# Refining a minibinder against a putative N-acetyltransferase

The starting design is a 70-residue minibinder that lays its β-sheet across a putative N-acetyltransferase from Ripduovirus RP12.

Target sequence: MDIIRLSHEESSGILVQARQFLTGLTHFYPGFDHWFANKVVGSLDSIVLVAMEKNCLAGIALGKVGIEPKLRCVRVHDDLQGSGLGLKLIDRMLSHLESETPHCTVAEEMMHDYSRAFVKRYGFRLSDVTKGEYRQNKLEYHWN

Starting binder: EIELNDKNIYFIKKKKGIVLIVELIDPEGKPEYLIFVLYKDKSVGQYEVTEEDLEEFEEILEEILEELEQ

Predicted starting complex, target first:
């Protein structure tokens, strides 16, 4: 299984698969498709990493370089959850971001799942907890 | 006051801040805790507590909670 960085080239077949792979995120972010097309695909400061197994997308990580680097998204195919692929994607993204502690926001549903790795493996520090930022009456945990 | 917001995540609200406790349980049933102290000035304390450290940390936590209540 290889993790590759996608170029900023338009109309990549892999980018179509990436968008479809991330369709579940619209449950958390209603404007995700528009955001992905305009801020990720068309942005020179965005990094897209994909994990491929025989032309099938197994996982994806999204990040942003710059003065305030960000770890935006990590998603792994349901069949590969618990395999360590998510950690490999994060490891590779941190290298591309040239940051050990990029800013990251985690939905409340995922806080318990991510907190061990964020603290023990990556040394991330919680910086804030907000309510209603993206979804009414839901907490968002800010790291770094 | 203790408020359970999600499974294995506990909030203790005080006058000067909030203590967030994340309970991590491995399959062997040995608990481990991540403790975050969120102060009103936006500063954050962060602690990793194993079962072996629990008695010592409970004393420290009581001091933190008293400080946050003042």

Residues numbered above 100 belong to the target; all others named here are the binder's. Binder Leu34 and Phe36 share target Val119, with Phe36 also reaching Leu126 and Trp143. Ile9 and Leu24 rest against helical His112, while Phe11, Leu20, Leu38 and Val44 meet the target's strands. Glu23 and Gln46 supply hydrogen bonds, and Glu32, Lys42 and Glu48 form salt bridges.

The structures and binding effects described, however plausible, are computed rather than measured. Each trial alters the template, meaning the best design so far.

## Trial 1

Following the changes glutamate 23 to glutamine, phenylalanine 36 to leucine, lysine 42 to arginine and glutamine 46 to tyrosine, the binder is predicted to bind far less tightly. No reliable pose emerges. Leucine may underfill the space beside Trp143, and tyrosine may forfeit Gln46's hydrogen bonds to the backbone of Phe124 and Leu126.

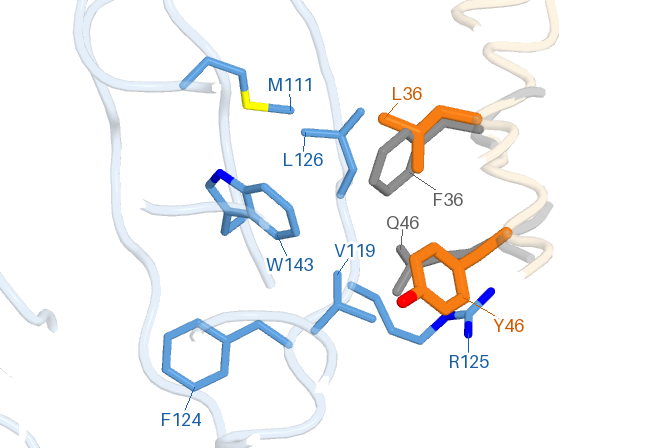
Glutamine 46 to tyrosine and phenylalanine 36 to leucine, with old side chains gray, new ones orange and target residues, including Phe124 and Trp143, blue. These views use one predicted model apiece and draw its polar contacts as dashes; the description keeps to bonds found in a majority of the models.

## Trial 2

This trial changes leucine 38 to methionine, glutamine 46 to tryptophan and glutamate 48 to asparagine. Predicted verdict: a large loss. The binder's placement is uncertain, but tryptophan lacks Gln46's amide, and neutral asparagine cannot reproduce Glu48's salt bridge with Lys120.

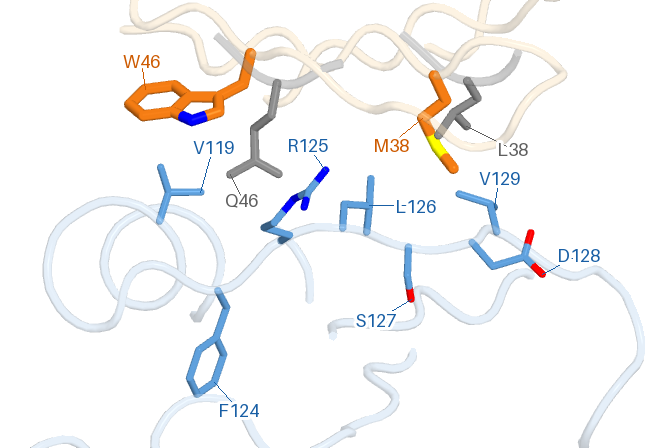
Leucine 38 to methionine and glutamine 46 to tryptophan, with target Arg125 and Val129.

## Trial 3

The variant with asparagine 5 to glutamine, isoleucine 9 to alanine and glutamate 48 to methionine is expected to bind worse. Ala9 loses the packing against Met111 and His112, Met48 touches Lys120 without a salt bridge, and Gln5 finds no lasting partner. Lost packing and lost charge pairing may both contribute.

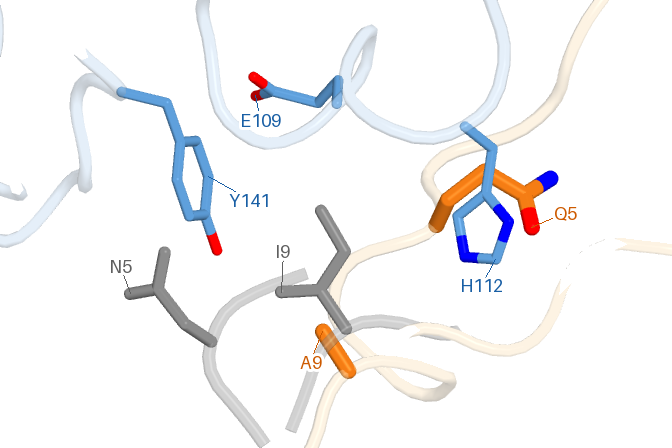
Asparagine 5 to glutamine and isoleucine 9 to alanine, with target His112 and Tyr141.

## Trial 4

The computed effect of glutamate 23 to glutamine, glutamate 32 to serine and leucine 38 to glutamine is a large reduction in binding. Without a dependable pose, causes must be inferred: serine removes the charge that pairs with Arg116 and Lys120, and Gln38 offers a polar group to nonpolar Val129.

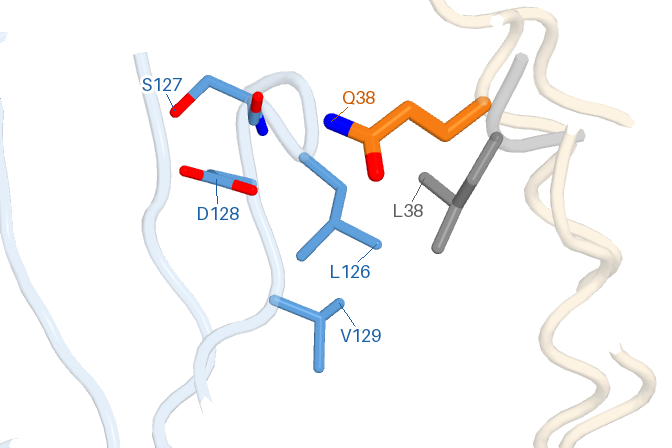
Leucine 38 to glutamine, with target Leu126 and Val129.

## Trial 5

After changing phenylalanine 36 to tyrosine, lysine 42 to arginine and glutamate 48 to phenylalanine, predicted binding is much weaker. The complex is poorly defined. Tyrosine may bury a hydroxyl among Val119, Leu126 and Trp143, while Phe48 has no charge to offer Lys120.

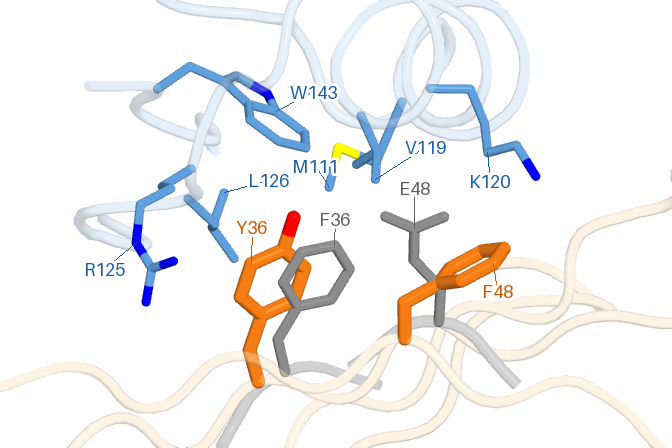
Phenylalanine 36 to tyrosine and glutamate 48 to phenylalanine, with target Lys120 and Trp143.

## Trial 6

The changes are asparagine 5 to isoleucine, proline 31 to isoleucine and valine 44 to threonine. Predicted verdict: a large loss. The variant cannot be placed reliably, and the old contacts explain little. Val44 meets Leu126 and Ser127, but Asn5 only grazes the target and Pro31 has no steady partner there.

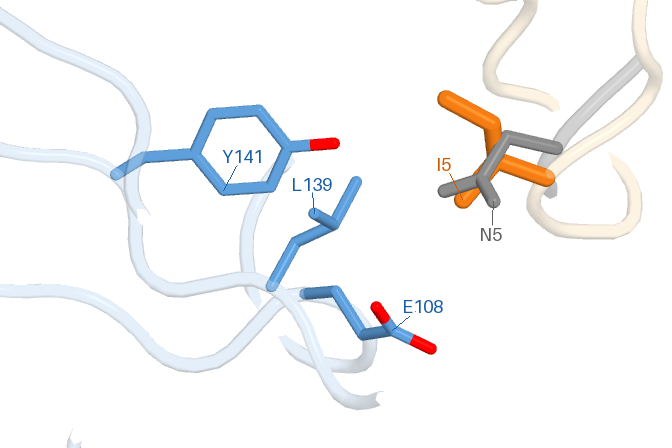
Asparagine 5 to isoleucine, with target Glu108, Leu139 and Tyr141.

## Trial 7

The variant with leucine 38 to arginine, lysine 42 to methionine, valine 44 to leucine and glutamine 46 to leucine is expected to bind far worse. Its pose is doubtful. Plausible costs include a charge beside Val129, the loss of Lys42's bridge to Asp128, and the loss of Gln46's hydrogen bonds.

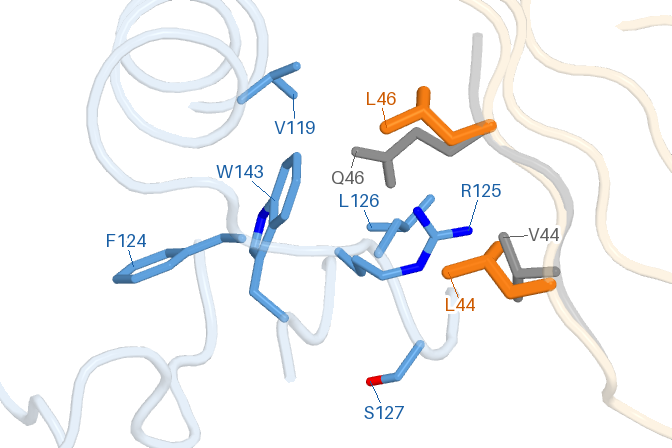
Valine 44 and glutamine 46 to leucine, with target Arg125, Leu126 and Ser127.

## Trial 8

The modelled effect of phenylalanine 11 to threonine, phenylalanine 36 to leucine and glutamate 48 to glutamine is a steep reduction in binding. No convincing complex results. Removing both rings probably thins the packing against Leu139 and Trp143, and glutamine neutralizes Lys120's partner.

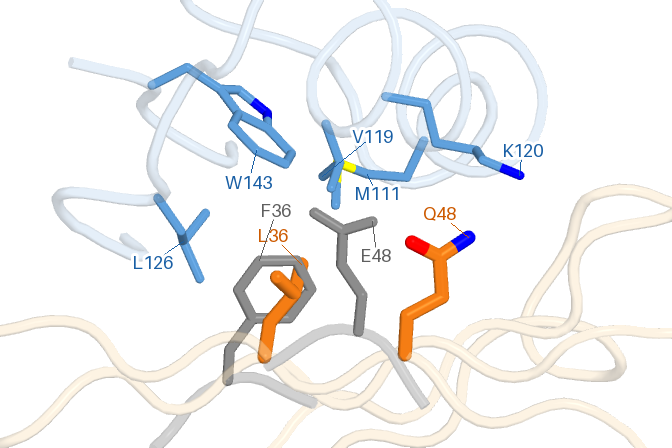
Phenylalanine 36 to leucine and glutamate 48 to glutamine, with target Lys120 and Trp143.

## Trial 9

Following asparagine 5 to isoleucine, leucine 20 to valine, leucine 24 to asparagine and leucine 34 to phenylalanine, the binder is predicted to bind more tightly. This variant becomes the template.

Phe34 keeps leucine's contacts with Ser115 and Val119 and adds Arg116 and Lys120, whose long hydrocarbon stems can support a ring. Ile5, Val20 and Asn24 touch only lightly. Elsewhere, Phe11 gains Val129, Pro27 gains Arg116 and Leu38 gains Leu126, although Glu32 loses its bridge to Lys120. Broader packing may explain the gain, but no single change is isolated.

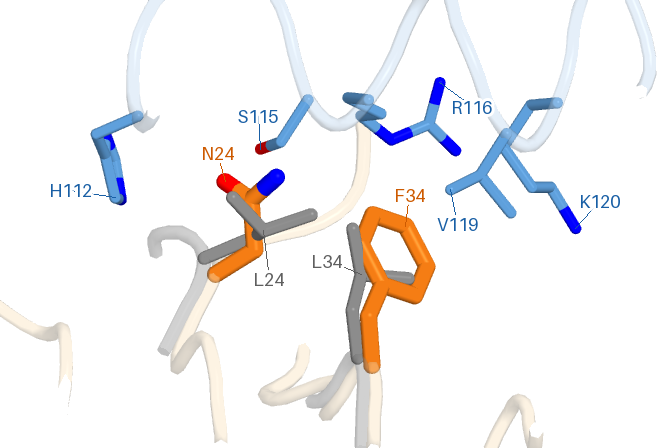
Leucine 34 to phenylalanine and leucine 24 to asparagine, with target His112, Arg116 and Val119.

## Trial 10

This trial changes phenylalanine 11 to methionine, asparagine 24 to tyrosine and glutamine 46 to tryptophan. Predicted verdict: a large loss. Tyr24 makes hydrogen bonds to His112, Ser115 and Arg116. However, Met11 loses Leu139 and Tyr141, and Trp46 trades the bonds to Phe124 and Leu126 for contact with Val119. New contacts apparently need not repay those given up.

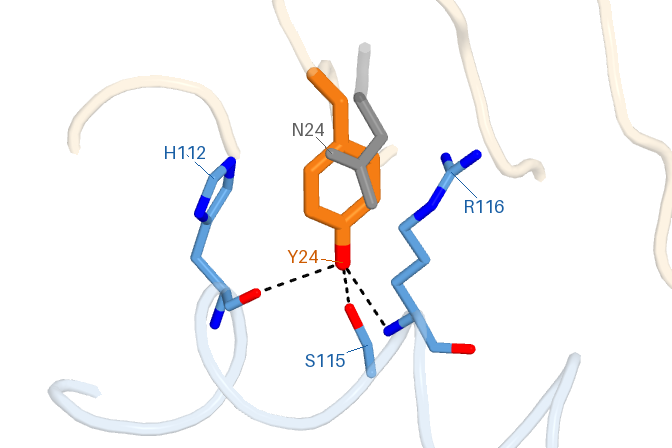
Asparagine 24 to tyrosine, with target His112, Ser115 and Arg116.

## Trial 11

The variant with lysine 7 to phenylalanine, glutamate 23 to alanine, glutamine 46 to lysine and glutamate 48 to aspartate is expected to bind far worse. Its position is unresolved. Lys46 would replace an amide with a positive charge near Arg125, and the shorter Asp48 may struggle to reach Lys120.

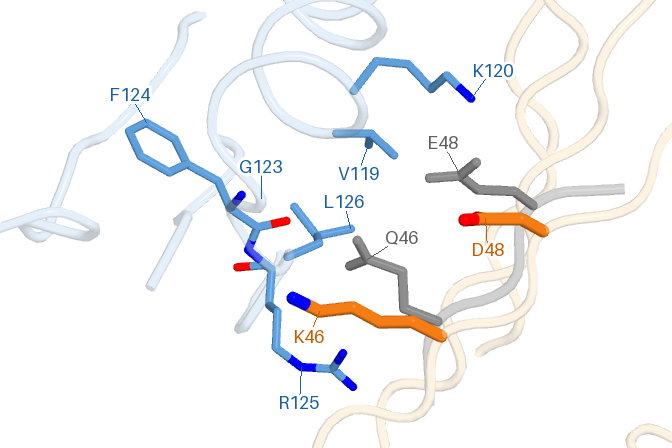
Glutamine 46 to lysine and glutamate 48 to aspartate, with target Lys120 and Arg125.

## Trial 12

The computed effect of isoleucine 5 to alanine, glutamate 23 to aspartate, isoleucine 25 to asparagine and phenylalanine 34 to serine is a large reduction in binding. No trustworthy pose appears. Serine probably cannot cover the target helix as Phe34 does, and aspartate and asparagine, both poor strand formers, may unsettle the sheet.

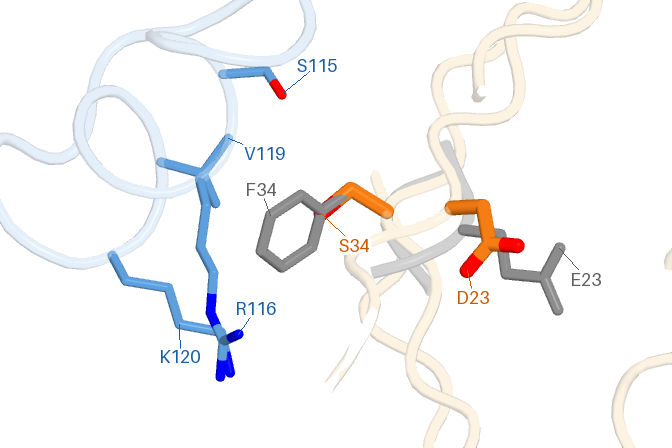
Phenylalanine 34 to serine and glutamate 23 to aspartate, with target Arg116 and Val119.

## Trial 13

Following lysine 7 to arginine, isoleucine 9 to valine, phenylalanine 11 to isoleucine and phenylalanine 34 to arginine, predicted binding is much weaker. The arrangement is uncertain, but Arg34 would replace a well-packed ring with a charge that Arg116 and Lys120 may repel.

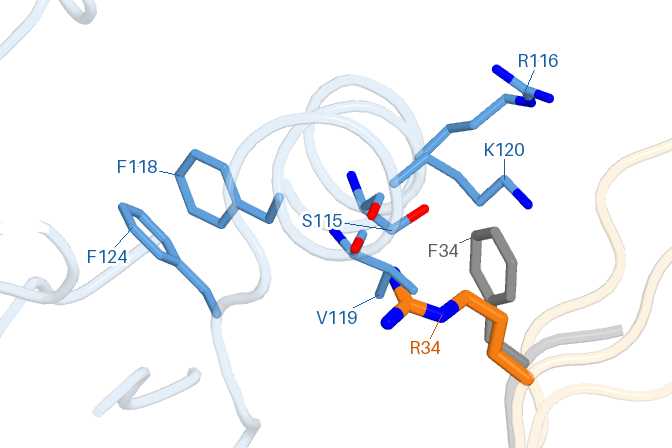
Phenylalanine 34 to arginine, with target Arg116, Val119 and Lys120.

## Trial 14

The changes are isoleucine 9 to valine, valine 44 to threonine and glycine 45 to lysine. Predicted verdict: a gain, and all three enter the template.

Val9 retains Met111 and His112, Thr44 brushes Leu126, and Lys45 makes no lasting contact. Ile18 gains Val129, while Tyr141 passes from Phe11 to Val20. These contacts do not clearly explain the result; replacing a flexible glycine may steady the strand. Val9 and Thr44 also appear in earlier losing variants, so a group's outcome cannot be assigned to each member.

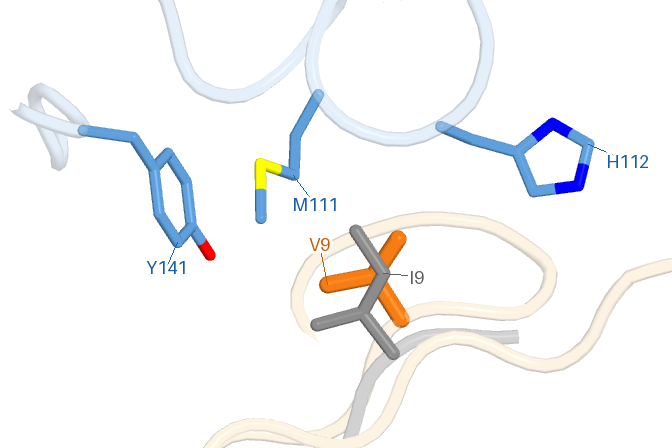
Isoleucine 9 to valine, with target Met111 and His112.

## Trial 15

The variant with aspartate 26 to arginine, phenylalanine 34 to aspartate and glutamate 48 to proline is expected to bind far worse. It has no well-defined pose. Aspartate complements the nearby positive charges but probably cannot replace Phe34's packing, while proline removes the bridge to Lys120 and may distort its own strand.

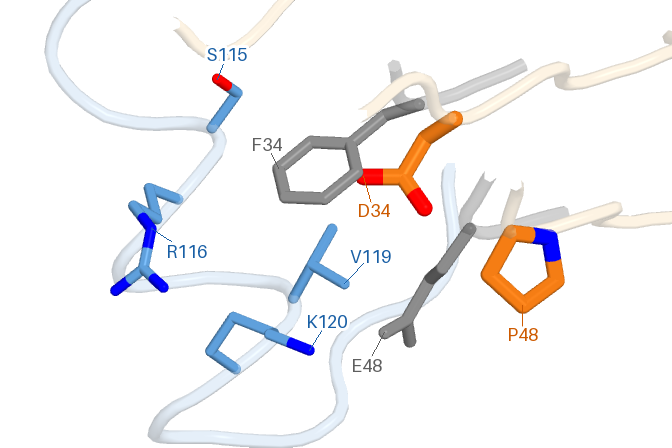
Phenylalanine 34 to aspartate and glutamate 48 to proline, with target Val119 and Lys120.

## Trial 16

The modelled effect of aspartate 6 to serine and phenylalanine 11 to methionine is an improvement in binding, and both join the template.

Asp6 lies near Glu108 and Glu109, whereas Ser6 hydrogen-bonds to the backbone of Glu108, plausibly also relieving repulsion. Met11 only skims Val129 and Leu139, but Phe36 gains Met111 and Leu38 gains Val129. Either change could contribute, despite Val20 losing Tyr141 and Lys13 approaching the like-charged Lys131.

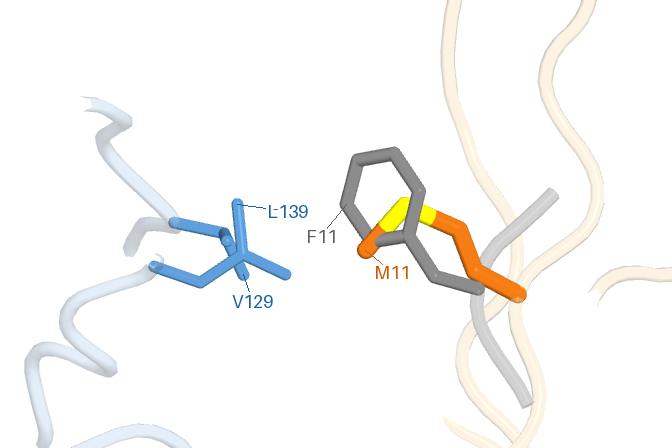
Phenylalanine 11 to methionine, with target Val129 and Leu139.

## Trial 17

Following asparagine 8 to glycine and valine 20 to threonine, the binder is predicted to bind less tightly. Gly8 gives up most of its contact with His112, Thr20 shifts from Leu126 to Tyr141, and Val22 loses Met111 and His112. Asn24's rearranged contacts with His112 apparently do not compensate.

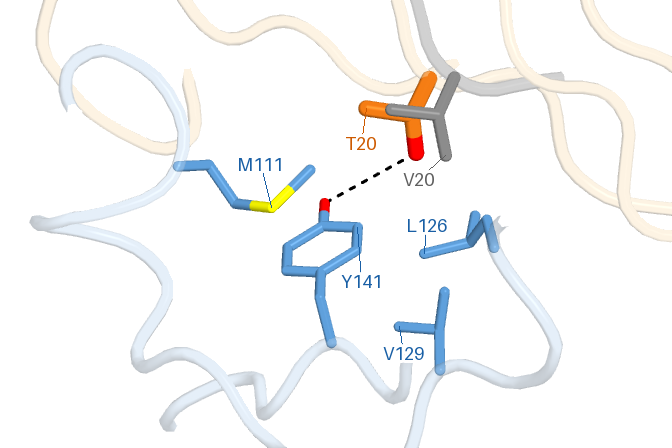
Valine 20 to threonine, with target Leu126 and Tyr141.

## What the target wants

The best design comes from trial 16 and retains the changes of trials 9 and 14. It is predicted to bind far better than the start, with a confidently modelled interface.

Final binder: EIELISKNVYMIKKKKGIVVIVENIDPEGKPEYFIFVLYKDKSTKQYEVTEEDLEEFEEILEEILEELEQ

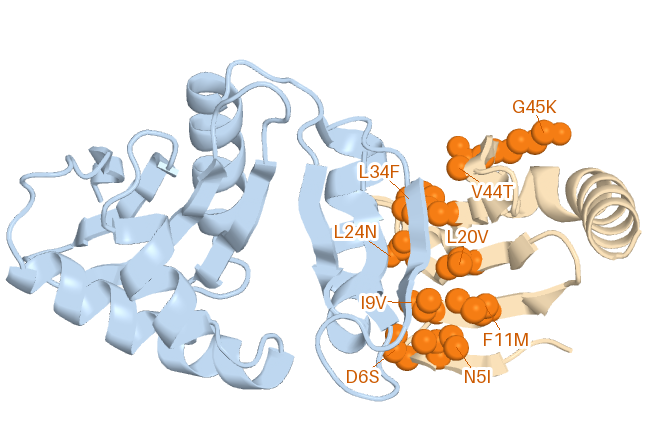
The final complex, with the target pale blue, the binder pale orange and side chains that differ from the start as orange spheres.

The predictions favor a hydrophobic centre: Phe34 across the target helix from Ser115 to Lys120, Phe36 against Met111, Val119, Leu126 and Trp143, and Leu38 on Leu126 and Val129. Branched nonpolar side chains extend it, with Val9 and Val22 on Met111 and His112, Val20 on Leu126, Ile18 on Val129 and Ile5 on Leu139.

Around this centre they favor matched polar groups: Gln46 and Ser6 bonded to target backbone, Asn24 bonded to His112 and Ser115, and Glu32 and Glu48 paired with Arg116 and Lys120, respectively.

They disfavor polar or charged residues at 34 and 38, very small ones at 8 and 9, and the tested replacements of Glu23, Phe36, Gln46 and Glu48. Because every trial combines changes, these preferences are inferences, best supported where the pattern recurs.